The binder, a nanobody, covered a surface of a LacI family transcriptional regulator from Burkholderiales that was formed by two helices and the loops leading into them. One helix offered a cluster of acidic side chains, and the other a face rich in alanine. Every structure and binding effect described here was a computed estimate, and nothing was measured.

Target sequence: MSEMFNPPHPGETLREDVLPSLGLQVGEVADQLGVSRVTFSRVLNGRAGISPEMALRLEKWLGEERGGSAAAWLAQQAAYDLWQARKASKGRIARVKRLKTAVNGEGLALTM

Starting nanobody: QVQLVESGGGLVQAGGSLRLSCAASGFTPIYYYRHWYRQAPGKEREWVAAIRLSGKKKHYADSVKGRFTISRDNAKNTVYLQMNSLKPEDTAVYYCNVGLGLFPFSEEDYWGQGTQVTVSA

Folding the sequences together gives this model.
Amino acid sequence: MSEMFNPPHPGETLREDVLPSLGLQVGEVADQLGVSRVTFSRVLNGRAGISPEMALRLEKWLGEERGGSAAAWLAQQAAYDLWQARKASKGRIARVKRLKTAVNGEGLALTM
Amino acid sequence: QVQLVESGGGLVQAGGSLRLSCAASGFTPIYYYRHWYRQAPGKEREWVAAIRLSGKKKHYADSVKGRFTISRDNAKNTVYLQMNSLKPEDTAVYYCNVGLGLFPFSEEDYWGQGTQVTVSA
């Protein structure tokens, strides 16, 4: 599978796309989300990830009509984190040994 | 809620060009992304390009960079893929997609039915 590309932190999507499309200021959005301005600013600037709770707040805030479920925000965060981890830990992961066991494990067998 | 229709596929000689279109109907928030994917027979679906409907950011897979150009016409709710210098390896069904972010999430993403591109030697 070819690598998709270097995904941006999902806070960039909020900062560069969502907030401008709605014409809202950072402080106003933080208030609507019920979080401190500092907490929200850290997400916007990529200094904090979108936590499950933040994802739920974004989902409720945007509503069904604007999309952006909590699961969708978390998927974006997970994609970012994984891509960053692949780059940062490439050498360390290469040292992980392949599973070694004498047991094949449990599974479904064909019935003949 | 959103329907996507791809068009512009066909048969073309290697070195030739095609322009694909993806028209969307229904509401699409301006901060959603539009993607092109492709799938050759017997292979996994492969990401090709993405564009934000707001801003001007465009992204390409390495295999098509410099040959393909993604663009949009927001007034027509349509995204295009200009494919130049086509190779037999570009043969696939091309799908468009729309969703919140750069990472596809099948539960919220909308997909078209696809358009066939065939590049002959």

Numbering runs sequentially along each chain, without an antibody numbering scheme. In the starting model, the binder's CDR2 residues R52 and K57 formed salt bridges with the target's acidic cluster of E12, E16 and D17. In CDR3, L100, F103 and F105 lay along the target helix running from A71 to A79. Each trial made one substitution in the parent sequence, meaning the best binder up to that point, and was compared with that parent.

The first trial was Y33W in CDR1, where the tyrosine only grazed the target's T13 and D17. The prediction was that Y33W likely made the nanobody a tighter binder, and it was carried forward. The tryptophan rested against the target's P8, which the binder's L102 stopped touching. Elsewhere, the binder's Y32 gained a hydrogen bond to the backbone of target G68, and its L100 reached target Q76. The larger ring probably spanned a gap that tyrosine had left, and a proline ring is a good partner for an aromatic face.

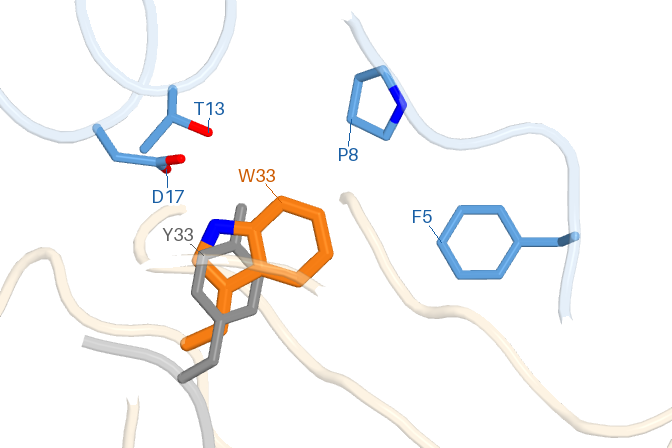
Y33W is shown with target residues F5, P8, T13 and D17, with the old side chain in gray, the new one in orange and the target's residues in blue. Only one of the repeated predictions is pictured each time, with dashes for its possible hydrogen bonds; a bond that most other predictions lack is treated as absent in the text.

Next came I30V, also in CDR1, at an isoleucine that made only glancing contact with the target's S21. This substitution improved the predicted affinity and joined Y33W in the parent sequence. Valine, shorter by one carbon, brushed S21 just as lightly, so the contacts did not explain the gain.

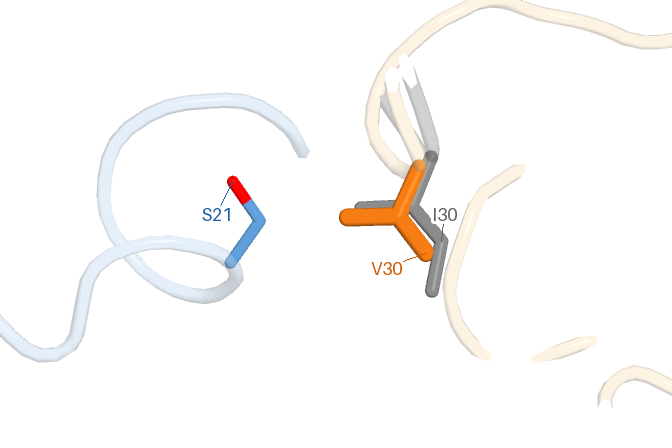
I30V is shown beside target residue S21.

G101S added a side chain to a CDR3 glycine that lay at the edge of contact with the target's T13 and Q76. The model suggested that G101S greatly hindered recognition of the target, and the glycine stayed. Serine still skimmed Q76, but the binder's W33 lost its contact with target P8 and a hydrogen bond to D17, while its Y31 lost a hydrogen bond to the backbone of target G68. New contacts elsewhere, including one from binder F27 to target E65, did not compensate. Glycine takes little room and allows backbone angles that other residues resist, and either property may have helped CDR3 fit beside CDR1.

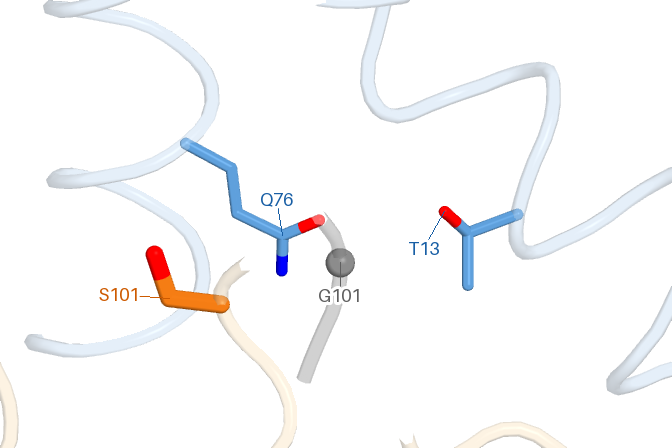
G101S is shown with target residues T13 and Q76.

L53W replaced a CDR2 leucine that nestled against the target's D17, P20 and S21 and hydrogen-bonded to D17 through its backbone. The computed effect on binding was detrimental, so leucine was retained. Tryptophan found no stable contact with the target. The binder's neighbouring R52 also lost its salt bridge to target E16, and W33 lost its hydrogen bond to target D17. The ring was presumably too bulky for the place where leucine had fitted.

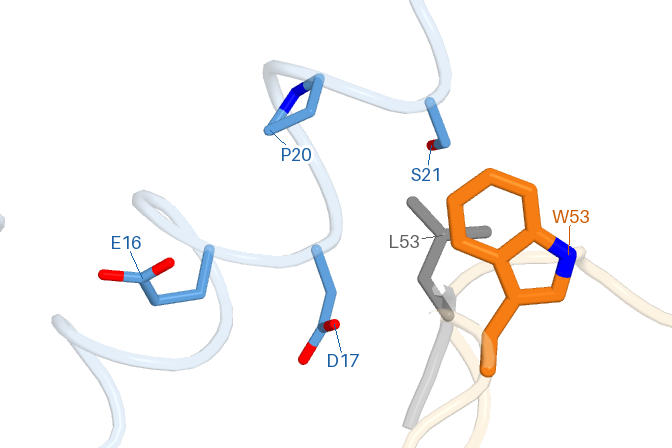
L53W is shown with target residues E16, D17, P20 and S21.

L100M changed a CDR3 leucine that sat against the target's A72, W73 and Q76. The prediction placed it below the parent sequence, and it was dropped. Methionine kept the contacts with A72 and W73 and met Q76 through a backbone hydrogen bond instead. However, the binder's F103 lost its own backbone bond to Q76 and its contact with target P7, and the bridge from binder R52 to target E16 disappeared. Both side chains are hydrophobic, so shape was the likelier issue, with branched leucine perhaps holding the loop in place better than flexible methionine.

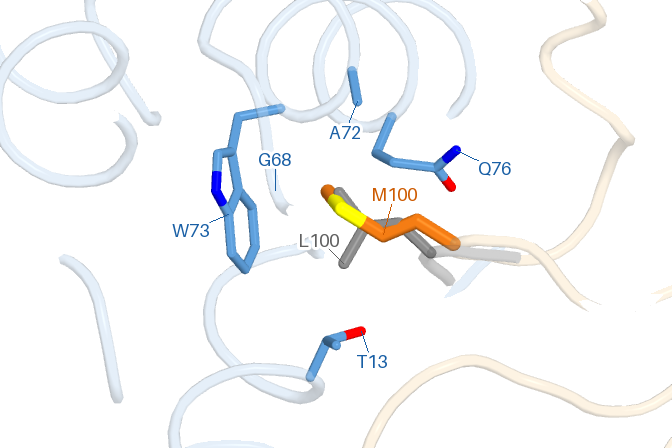
L100M is shown with target residues T13, G68, A72, W73 and Q76.

Further along CDR3, F103N replaced a ring that touched the target's P7, Q76, A79 and Y80, at a position whose backbone also bonded to Q76. By the model's estimate, F103N made the nanobody a looser binder, and it was not kept. Asparagine hydrogen-bonded to the backbone of target A72 and lay against A75 and Q76, but no longer reached P7, A79 or Y80. The binder's K57 also lost its salt bridge to target E12. A small polar amide was probably a poor exchange for a ring covering that largely nonpolar patch.

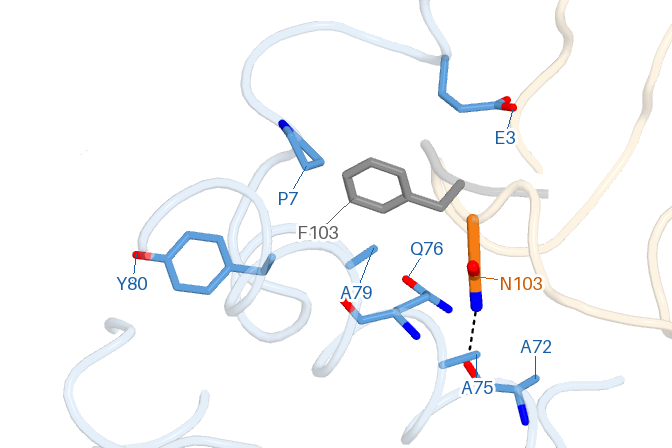
F103N is shown with target residues including P7, A72, A75, Q76, A79 and Y80.

Back in CDR1, P29D put an acid in place of a proline that leaned on the target's R66. Predicted affinity weakened sharply, and the parent sequence was unchanged. Aspartate kept the contact and formed a salt bridge with R66, but the binder shifted on the target. Its V30 moved against target L62 and G67, while its Y31 lost contact with target D17 and V18 and a hydrogen bond to the R66 backbone. Proline restricts the backbone, and that restraint may have been worth more than an added charge pair.

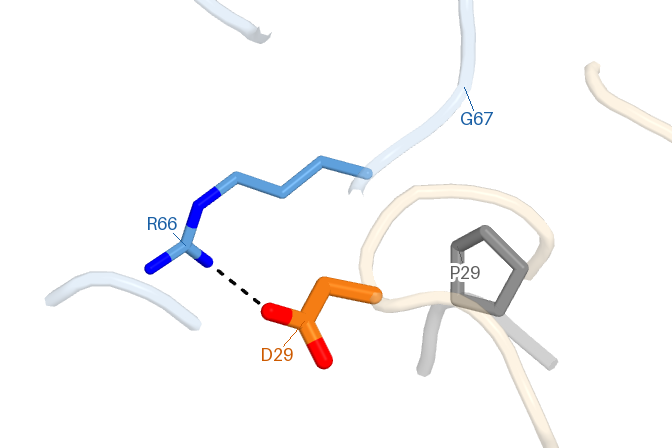
P29D is shown with target residues R66 and G67.

R52K exchanged one positive residue for another in CDR2. The arginine formed salt bridges with the target's E12, E16 and D17, lay against E12 and D17, and hydrogen-bonded to the E12 backbone. The model suggested that R52K severely impaired recognition, so arginine remained. Lysine preserved the salt bridges but lost the backbone bond and the snug fit against E12. The binder's W33 also lost its bond to target D17, and L53 came away from target D17 and S21. Charge alone was apparently insufficient, perhaps because arginine's flat guanidinium group can donate hydrogen bonds over a wider span than lysine's amine.

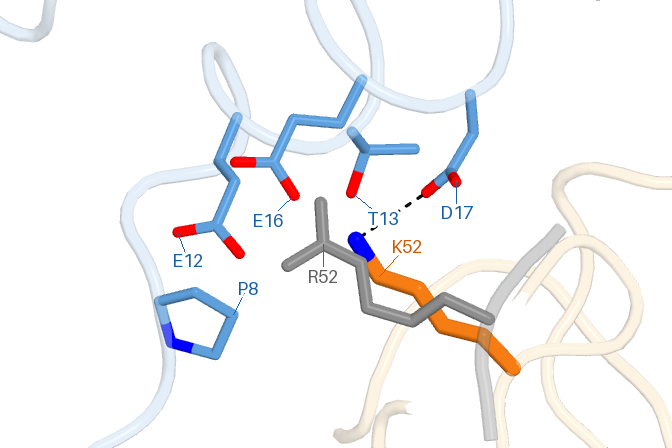
R52K is shown with target residues P8, E12, T13, E16 and D17.

W33R replaced the CDR1 tryptophan, which rested on the target's P8 and hydrogen-bonded to D17. The predicted effect on binding was strongly detrimental, and tryptophan was retained. Arginine made a salt bridge with D17 and a hydrogen bond to target T13, but gave up P8, and the binder's L53 again left target D17 and S21. Despite the acid nearby, this position seemed to need a broad ring against the proline more than it needed a charge.

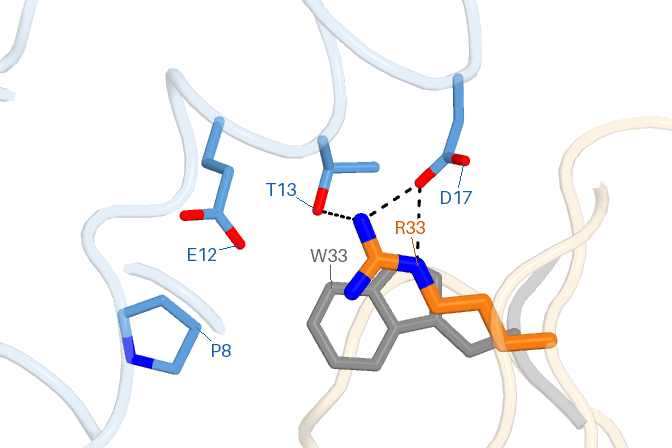
W33R is shown with target residues P8, E12, T13 and D17.

P29E tried a longer acid at the CDR1 proline that contacted the target's R66. It ranked far below the parent sequence in the prediction and was discarded. Glutamate formed no bridge with R66 and only grazed target S21. The binder shifted again, with its Y31 losing the same contacts to target D17, V18 and R66. Since both acids caused a similar displacement, with or without a salt bridge, the loss of proline was a plausible common cause, although the added negative charge could not be ruled out.

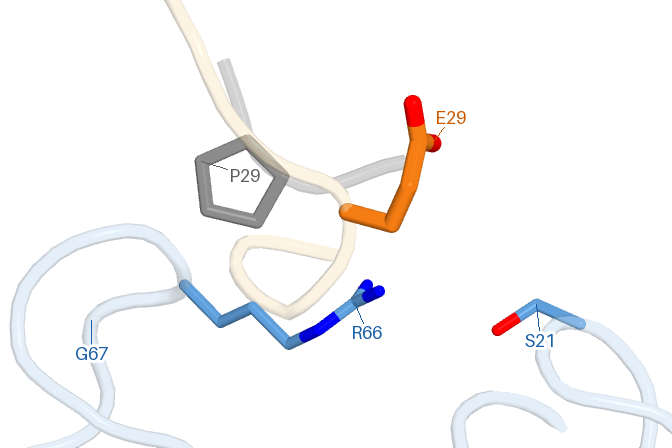
P29E is shown with target residues S21, R66 and G67.

Y31H changed the CDR1 tyrosine that lay against the target's D17 and V18 and hydrogen-bonded to the backbones of R66 and G68. The modelled result was a much looser binder, and tyrosine stayed. Histidine instead bonded to the backbone of target G67 and touched W73. The binder's W33 lost its bond to target D17, and L53 lost its contacts with target D17 and S21. The shorter ring may have drawn the loop into an arrangement that loosened its neighbours' hold on the acidic helix.

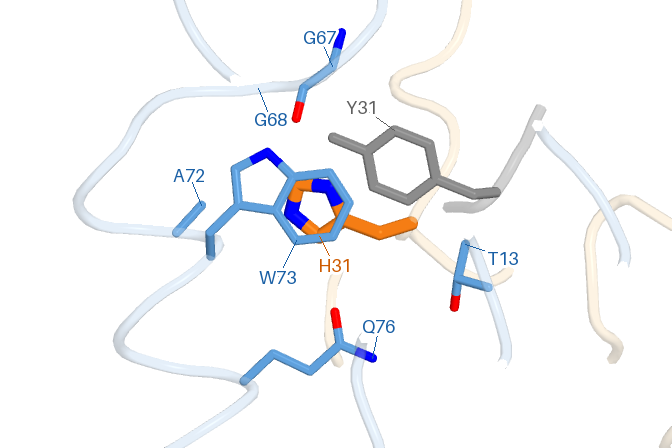
Y31H is shown with the old binder laid onto the new pose, alongside target residues T13, G67, G68, A72, W73 and Q76.

L102A shortened a CDR3 leucine that touched the target's F5 and P7 and bonded to Q76 through its backbone. Predicted affinity improved greatly, and this design became the parent sequence. Alanine kept the backbone bond and gave up the side-chain contacts. Meanwhile, the binder's W33 gained contact with target M4, and its framework residue R45 touched target M1 and formed a backbone-to-backbone hydrogen bond with S2. Removing bulk probably let the target's N-terminal tail settle against the nanobody. Such tails are often mobile, so that explanation deserved some caution.

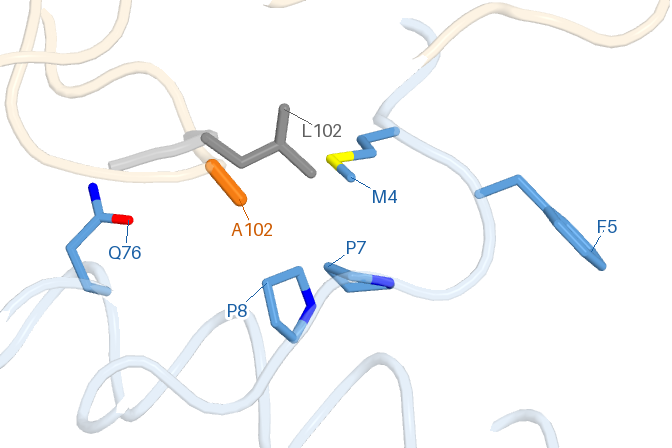
L102A is shown with target residues M4, F5, P7, P8 and Q76.

F105H altered the CDR3 ring that covered the target's A71, A72 and A75. The model suggested that F105H left recognition about the same, and the parent kept its phenylalanine. Histidine retained only the A75 contact. The broader coverage of these alanines apparently added little, at least while a ring was still present.

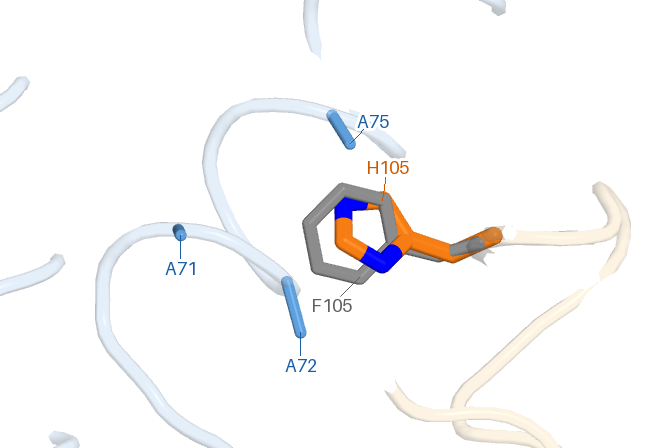
F105H is shown with target residues A71, A72 and A75.

R52S removed the long, charged CDR2 side chain that bridged to the target's E12, E16 and D17. The computed effect on binding was heavily detrimental, and the substitution was dropped. Serine made no salt bridges and scarcely reached D17. The binder's W33 and L53 both lost their hydrogen bonds to target D17, although its S54 gained one through the backbone. Taken with the lysine result, this suggested that the site depended on both the charge and the shape of arginine.

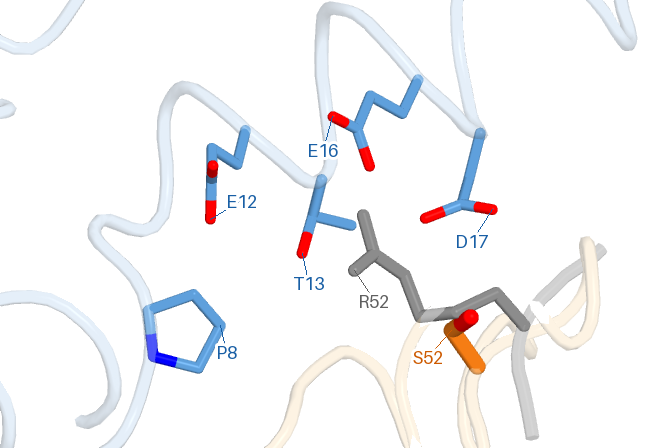
R52S is shown with target residues P8, E12, T13, E16 and D17.

W33Y restored the original CDR1 residue in the current parent, where tryptophan touched the target's M4 and P8 and hydrogen-bonded to T13 and D17. The prediction placed it below the parent sequence, so tryptophan stayed. Tyrosine maintained contact with M4, P8 and T13 but lacked the bond to D17. The binder's Y31 also lost its bond to target G68, and L53 left target P20. Of the side chains tried here, only tryptophan both covered P8 and bonded to D17, which probably accounted for its advantage.

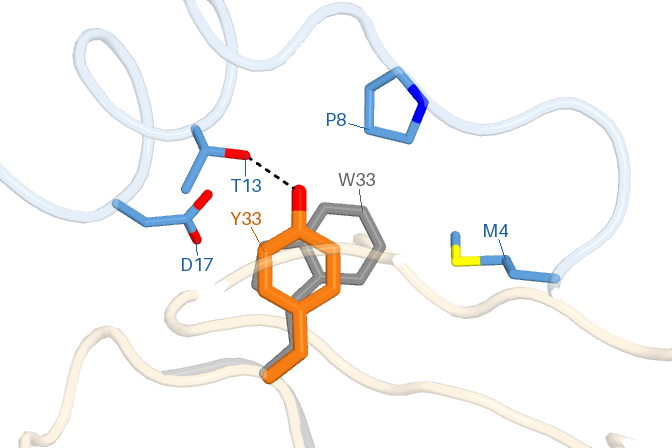
W33Y is shown with target residues M4, P8, T13 and D17.

Y31R replaced the CDR1 tyrosine that spanned the target's D17 and V18 and the backbones of R66 and G68. The nanobody was predicted to bind about as tightly as before, and the substitution was not adopted. Arginine hydrogen-bonded to the backbones of target E64 and G67. The binder's P29 moved from target R66 to E65, while its V30 gained a backbone bond to E65 and a contact with R66. These gains may have offset the lost tyrosine contacts and the lost bonds from binder Y32 and W33. Unlike histidine, arginine also left the binder's L53 in place.

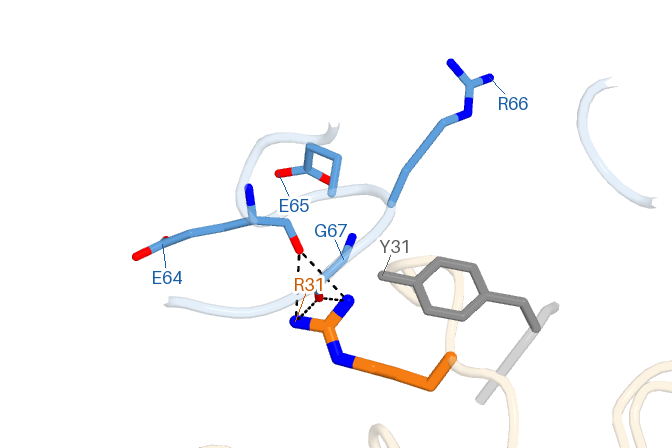
Y31R is shown with the old binder laid onto the new pose, alongside target residues E64, E65, R66 and G67.

The best design overall carried I30V, Y33W and L102A. It was predicted to bind far better than the starting nanobody, and its modelled interface was a confident one.

Final nanobody: QVQLVESGGGLVQAGGSLRLSCAASGFTPVYYWRHWYRQAPGKEREWVAAIRLSGKKKHYADSVKGRFTISRDNAKNTVYLQMNSLKPEDTAVYYCNVGLGAFPFSEEDYWGQGTQVTVSA

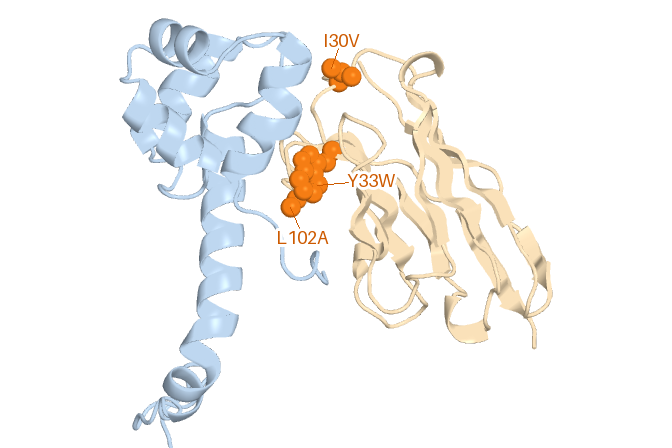
The whole final complex is shown with the target in pale blue, the binder in pale orange and the side chains that differ from the start as orange spheres.

On the target's acidic helix, the predictions favored arginine at binder position 52 to engage E12, E16 and D17, tryptophan at 33 to link P8 with D17, and leucine at 53 against P20 and S21. On the other helix, they favored leucine at 100 against A72 and W73, and phenylalanine at 103 over P7, A79 and Y80. Between those CDR3 anchors, small residues did best, with glycine at 101 and alanine at 102, the latter apparently leaving room for the target's tail. In CDR1, proline was preferred at 29 and valine at 30. Position 31 accepted tyrosine or arginine but not histidine, while 105 in CDR3 accepted phenylalanine or histidine.

The changes to avoid, on these predictions, were extra bulk at 53, 101 or 102, a small polar residue at 103, and lysine or serine at 52. Salt bridges gained by giving up the proline at 29 or the tryptophan at 33 were also poor trades, so even beside the target's charged residues, the predictions favored a good fit over an added charge.